Researcher: The target is an N-acetylmuramoyl-L-alanine amidase from Gammaproteobacteria.

Target sequence: MNEIIIHCADVPNGRGDTVEDINRWHRERGFTRDMSIAPEFNQDLQSIGYHYVIEVTGIIQSGRPLTESGAHVSGHNFNTVGICLIGRDQFTPDQWQSLRQLILDLRALLPAYTSVKGHREYNNNKTCPGFDVRTYAAQDYFPEAAHILKIT

Starting minibinder sequence: MIEVKYLEIRYDKKTKIQTKRVALNFINKKGEIIPLRFLFIDDQKEYTIIIFLYDANGKLLKKLKEQKYKSRGTEEKSANMRRQLLEKAKEIFN

Structure prediction before any mutation:
Amino acid sequence: MNEIIIHCADVPNGRGDTVEDINRWHRERGFTRDMSIAPEFNQDLQSIGYHYVIEVTGIIQSGRPLTESGAHVSGHNFNTVGICLIGRDQFTPDQWQSLRQLILDLRALLPAYTSVKGHREYNNNKTCPGFDVRTYAAQDYFPEAAHILKIT
Amino acid sequence: MIEVKYLEIRYDKKTKIQTKRVALNFINKKGEIIPLRFLFIDDQKEYTIIIFLYDANGKLLKKLKEQKYKSRGTEEKSANMRRQLLEKAKEIFN
Repeated sequence: MNEIIIHCADVPNGRGDTVEDINRWHRERGFTRDMSIAPEFNQDLQSIGYHYVIEVTGIIQSGRPLTESGAHVSGHNFNTVGICLIGRDQFTPDQWQSLRQLILDLRALLPAYTSVKGHREYNNNKTCPGFDVRTYAAQDYFPEAAHILKIT
Repeated sequence: MIEVKYLEIRYDKKTKIQTKRVALNFINKKGEIIPLRFLFIDDQKEYTIIIFLYDANGKLLKKLKEQKYKSRGTEEKSANMRRQLLEKAKEIFN
């Protein structure tokens, strides 16, 4: 079971939250990385549960190293890669471009990671990541227009 | 054959430089394990992509690519990054 799992931060669309904000929120929830696995990797981010965060500008920031299990889907953290989009259900064009490129890079570099799923596919009571990842993947990782946050 | 150990991605908002660091093991035709590190630099202010190859100790072995692009949508994306890394590793170490 090697899966890429897409999340949203469930924050207002377009708000400028950062990977450091995610790390702080995860610390407040009691999450802790195992810093012995890769002690020099992102030393300032000691609580974040995701492997990658995509900020509203399209900036991609690493969280946990790929050699460490995430803390992003209860019961499904082992052998999965967690990617978090800042937002709720609409994401900027730059975020969509970055997400597509990151998925393509991960699938190319890690051929065992052949599946791309959304968080809500593991929990029927959740709306995260705010869009249908099955449709997104079937469309070669291009979003439906309704999920594109328009910059005014 | 390559075995990727990590992919680290950082972006510096001030310089507009995105970096990707890939650590991997290349297994050549003789079955030898050669640990390699690749640094991908996308300088979005200068519209330039640079790729460096390092050994496991951080010694620069070679600059693999330096390419300017005309606009952000026109650069050649590494849609098959594994293939590019494998081909270059084979060229040098196979």

Modeller: Every structure and binding outcome here is a prediction from modelled complexes of the two proteins, not a measurement.

Researcher: The first round changes the binder's I to T at position 9, K to L at 77 and S to Q at 78. What happens?

Modeller: Computed binding goes down sharply, and no reliable complex emerges. I9, on the binder's first strand, had rested against target Y52 and I60. A smaller, polar threonine probably suits that hydrophobic surface poorly, though the two helix mutations may share the blame.

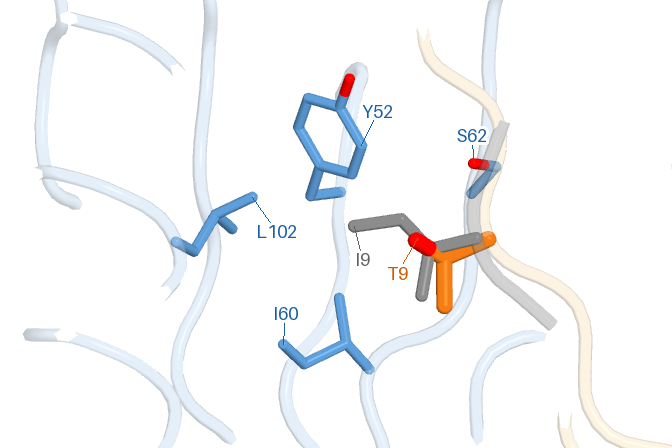
I to T at position 9 near target Y52, I60, S62 and L102, with the old side chain gray, the new one orange and target residues blue. Dashes in these pictures mark polar contacts in a single prediction; the discussion ignores those that don't recur across predictions.

Researcher: What about K to N at position 20, K to I at 77 and S to T at 78?

Modeller: The set is predicted to be deleterious. T78 lies more closely against target Q101 and D105 than serine did, and position 77 stays off the interface. However, K20, on the second strand, had a salt bridge to target D105 that uncharged asparagine cannot make, which may contribute.

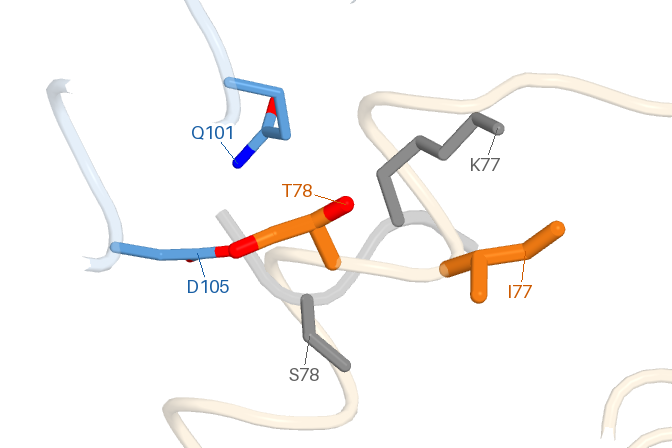
S to T at position 78 and K to I at 77 near target Q101 and D105, with the old binder overlaid on the new pose.

Researcher: And L to I at position 7, alone?

Modeller: That is predicted to be neutral, so the parent stays. This first-strand residue keeps its backbone hydrogen bond to target Y52 and adds contact with target L66 and L109. Either aliphatic shape seems to fit.

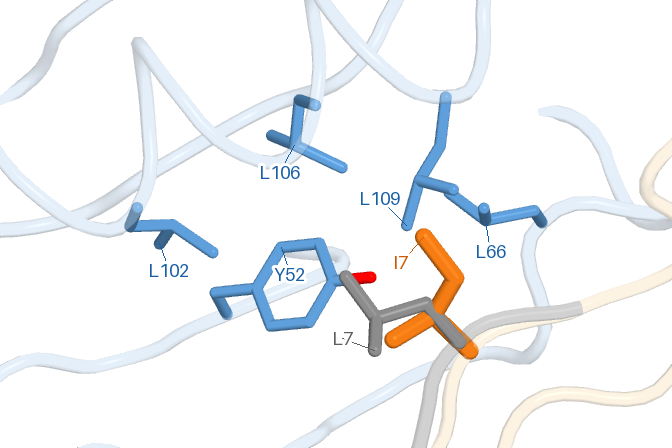
L to I at position 7, beside target Y52, L66, L102, L106 and L109.

Researcher: How does K to R at position 20 fare?

Modeller: Computed binding is essentially unchanged, and the parent keeps lysine. Arginine preserves both the positive charge and the salt bridge to target D105.

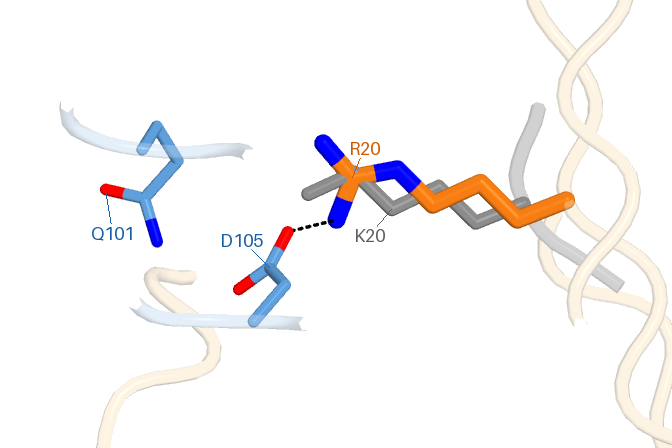
K to R at position 20, beside target Q101 and D105.

Researcher: Next come L to E at position 60, R to L at 72 and L to I at 85.

Modeller: The modelled interaction gets much stronger, and this becomes the parent. The mutated residues explain little: binder loop positions 60 and 72 now make no lasting contact, and I85 only grazes target L109, as leucine did. The binder shifts, so its K5 pairs backbones with target L66, while its I9 loses backbone pairing with target S62. That repositioning may matter, but no single mutation can be credited.

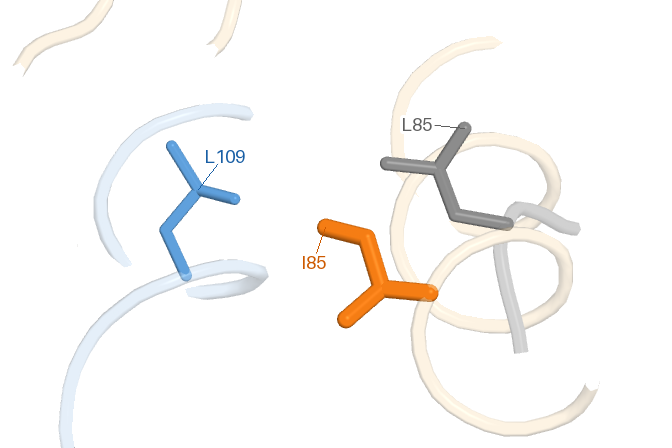
L to I at position 85, near target L109.

Researcher: On that parent, what of Q to K at position 67, S to N at 71 and T to A at 74?

Modeller: Together they are computed to be unfavorable. Binder positions 67 and 71 stay clear of the target. In the binder's helix, T74 had leaned on target Q101, which the shorter alanine hardly reaches, though that need not be the cause.

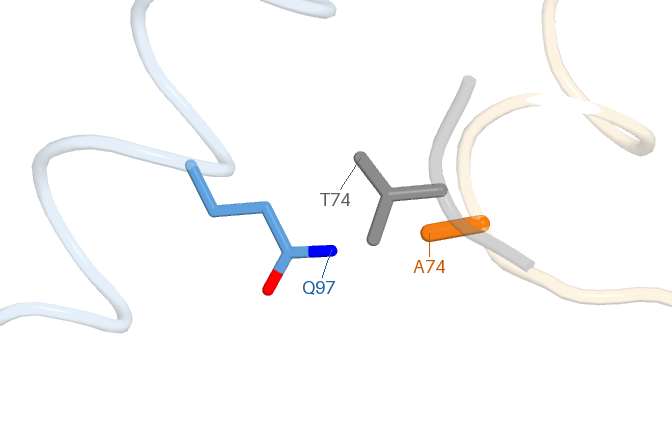
T to A at position 74 near target Q97, with the old binder overlaid on the new pose.

Researcher: Suppose T to A at position 74 comes with L to I at 61 and A to G at 89.

Modeller: Computed binding goes down. A74 only brushes target Q97 and Q101, and the other two sit outside the interface, although glycine could loosen the helix. The binder moves, losing the pairing between its K5 and target L66.

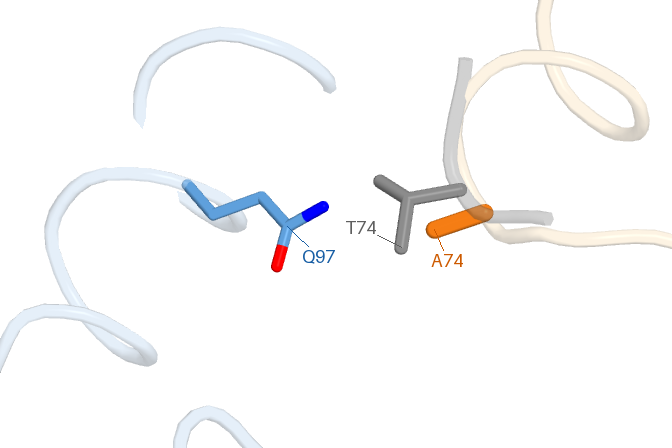
T to A at position 74 beside target Q97, with the old binder superimposed on the new pose.

Researcher: What follows from K to Y at position 20, S to T at 78 and I to L at 85?

Modeller: The modelled interaction stays about as strong, and the parent is retained. Yet the salt bridge to target D105 disappears, as do the hydrogen bonds from binder S78 to target Q101 and D105. In a shifted pose, binder I9 pairs with target S62 and the backbone of binder Y11 bonds to target Q61, perhaps compensating.

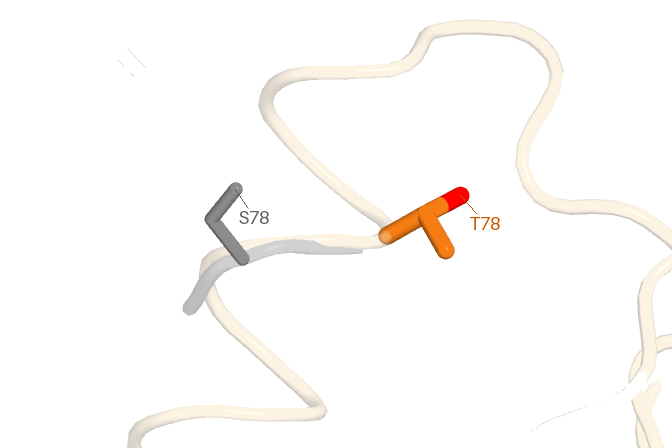
S to T at position 78, with the old binder overlaid on the new pose and no target residue near enough to show.

Researcher: Now take I to T at position 9, V to F at 22 and N to E at 57.

Modeller: This is predicted to be strongly deleterious, with no dependable placement of the binder. I9 had contacted target I60, and second-strand V22 target L109. Threonine offers less hydrophobic surface, phenylalanine may crowd the fit, and the new loop glutamate could repel target E40. Their effects cannot be separated.

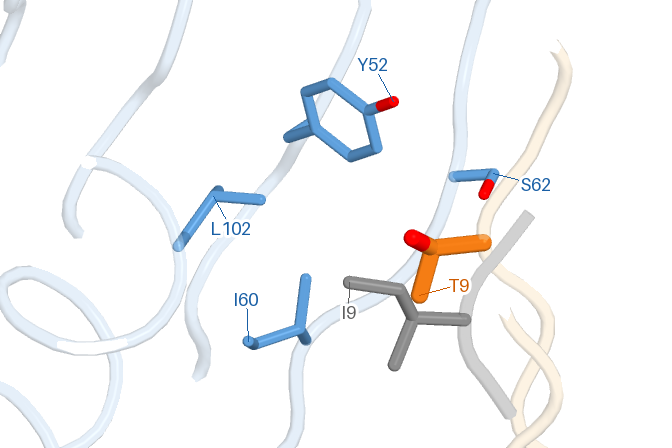
I to T at position 9, among target Y52, I60, S62 and L102.

Researcher: What does Q to K at position 67 do by itself?

Modeller: It is computed to be favorable and is carried forward. Neither side chain on this fifth strand holds onto the target, so the effect looks indirect. Elsewhere, binder Y6 gains contact with target A38 and a hydrogen bond to target E40, which also forms a salt bridge with binder R37. The same mutation lost out in round six, so its companions matter.

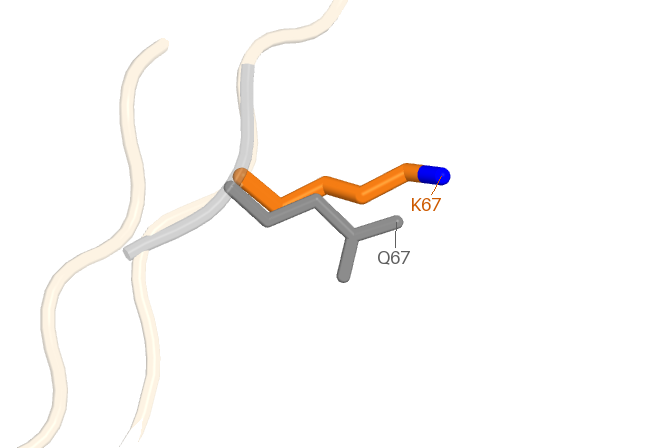
Q to K at position 67, with no target residue close enough to draw.

Researcher: How about I to Q at position 9, Y to I at 11 and K to Q at 77?

Modeller: The modelled interaction gets far weaker. Q9 still touches target I60 but leaves target Y52, and I11 takes over tyrosine's contact with target I59. Position 77 lets go of target Q101, and the binder shifts. Polarity at position 9 is again a suspect, though never isolated.

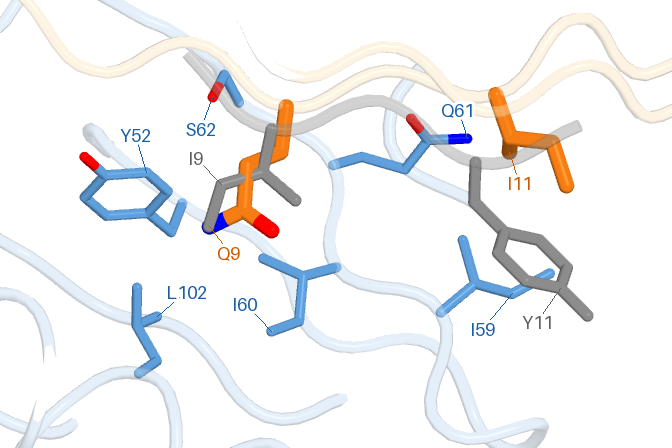
I to Q at position 9 and Y to I at 11, with target Y52, I59, I60, Q61, S62 and L102.

Researcher: And T to A at position 74 with K to E at 90 and I to L at 92?

Modeller: Computed binding goes up, making this the parent. Position 74 trades its backbone hydrogen bond and packing with target Q101 for light contact around target R100, Q101 and L104. Positions 90 and 92 remain away from the target. Binder Y6 loses target A38 and E40, but V4, L7 and I9 gain contacts with target L66, D105 and L102 respectively, plausibly a snugger fit. Since A74 also appeared in two losing sets, it cannot simply take the credit.

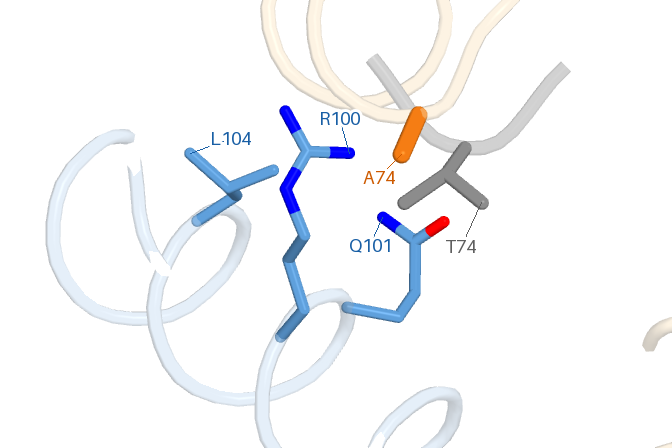
T to A at position 74, near target R100, Q101 and L104.

Researcher: Consider K to E at position 13, S to Y at 78 and I to V at 85.

Modeller: They are computed to be highly unfavorable, and the binder finds no trustworthy pose. Its loop residue K13 had a salt bridge with target D94, which glutamate would likely repel. S78 had nestled against target L104 and hydrogen-bonded to target Q101 and D105, where tyrosine may be too large. Position 85 had only marginal contact.

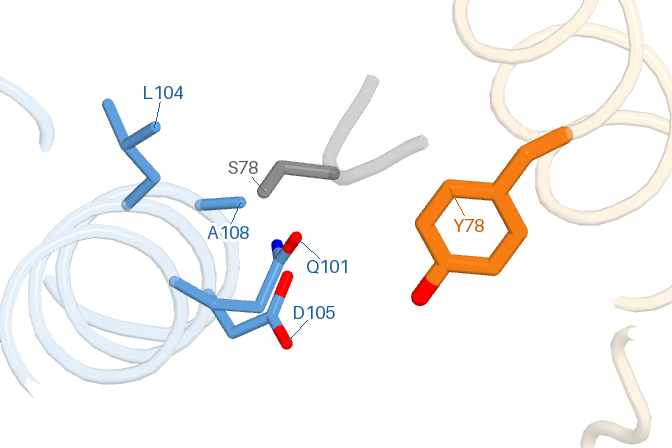
S to Y at position 78 near target Q101, L104, D105 and A108, with the variant overlaid on the parent's pose.

Researcher: What happens with K to F at position 5, Y to L at 6 and S to N at 78?

Modeller: Computed binding goes down steeply. As the binder shifts, F5 loses lysine's backbone pairing with target L66, and N78 loses serine's hydrogen bonds, scarcely reaching target Q101. L6 still meets target F41. Disturbing strand and helix together may explain the drop.

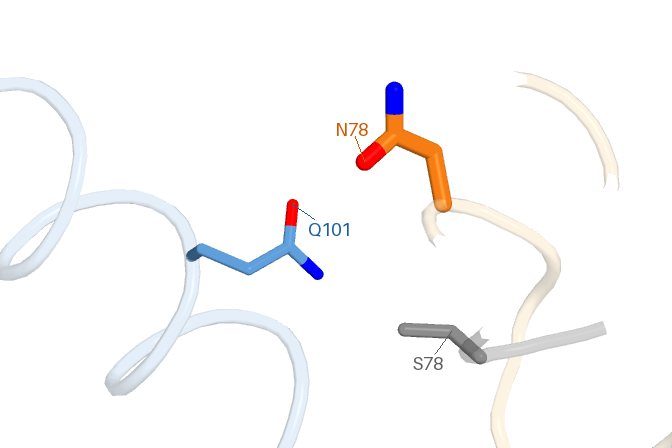
S to N at position 78 near target Q101, with the old binder overlaid on the new pose.

Researcher: And just Y to F at position 6?

Modeller: The modelled interaction gets much weaker. F6 keeps target F41 and adds target E40 and P65, but neighbouring binder residues V4 and K5 lose their hold on target L66. Only a hydroxyl is removed, and it had no hydrogen bond to the target in this parent, so the local contacts leave the large effect unexplained.

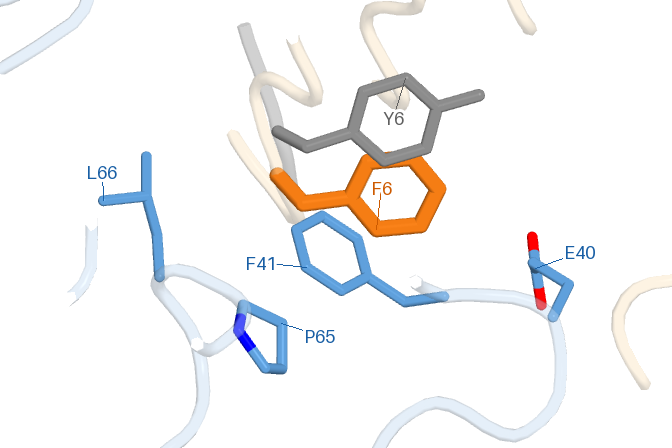
Y to F at position 6, with target E40, F41, P65 and L66.

Researcher: What about L to F at position 7, K to W at 20 and R to E at 82?

Modeller: The combination is predicted to be severely deleterious. F7 keeps leucine's contacts, but W20 loses target D105, and E82, in the helix, lacks arginine's hydrogen bond to the backbone of target A108. The binder also slips off target L66. Losing the salt bridge was tolerated in round eight, so I would not blame that alone.

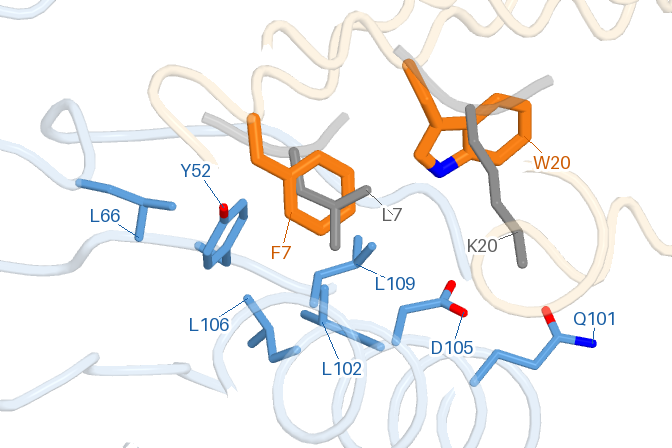
L to F at position 7 and K to W at 20, with target Y52, L66, Q101, L102, D105, L106 and L109.

Researcher: How does V to Y at position 4 do?

Modeller: It is computed to be unfavorable. Valine touched both target L66 and L109, whereas tyrosine keeps only L109, and binder R10 loses its hydrogen bond to the backbone of target I60. A compact side chain seems to suit this spot better.

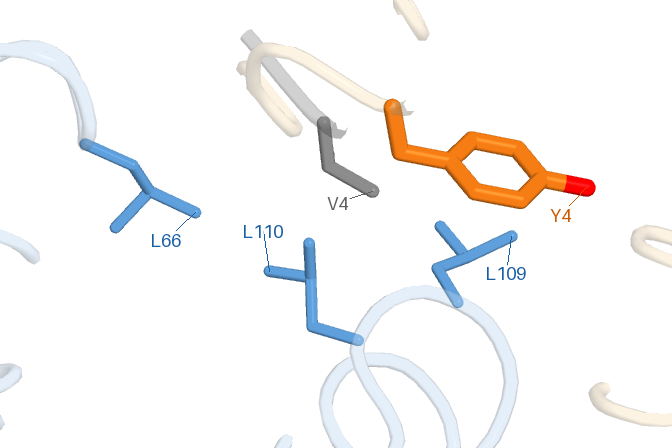
V to Y at position 4, beside target L66, L109 and L110.

Researcher: Which design comes out best?

Modeller: The parent from round twelve, which carries the mutations from rounds five, ten and twelve. Its modelled interaction is far stronger than the starting design's, and its interface is predicted with confidence.

Final sequence: MIEVKYLEIRYDKKTKIQTKRVALNFINKKGEIIPLRFLFIDDQKEYTIIIFLYDANGKELKKLKEKKYKSLGAEEKSANMRRQILEKAEELFN

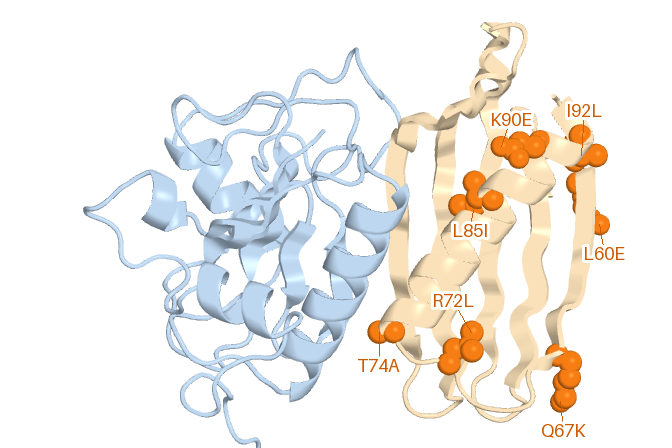
The final complex, with the target pale blue, the binder pale orange and side chains that differ from the start as orange spheres.

Researcher: So what does this target want from a binder?

Modeller: The predictions favor a first strand that hydrogen-bonds to target Y52, I60 and L66 and lays aliphatic side chains on the hydrophobic surface around target I60, L66, L102, L106 and L109. On the binder, that means valine at 4, leucine or isoleucine at 7 and isoleucine at 9, supported by V22 and M81. Tyrosine at 6, against target F41, is preferred to phenylalanine.

Around that core, the best modelled design has positive residues at 13 and 20 facing target D94 and D105, a small serine at 78 bonding to target Q101 and D105, and arginine at 82 reaching the backbone of target A108. The contacts at 20 and 78 could be given up in another pose.

The predictions argue against tyrosine at 4 and, less certainly because other mutations came along, against polar residues at 9, bulk at 78 and acidic residues at 13 or 82. Every predicted gain came from mutations at the edge of the interface or outside it, so those positions deserve exploring while the core is preserved.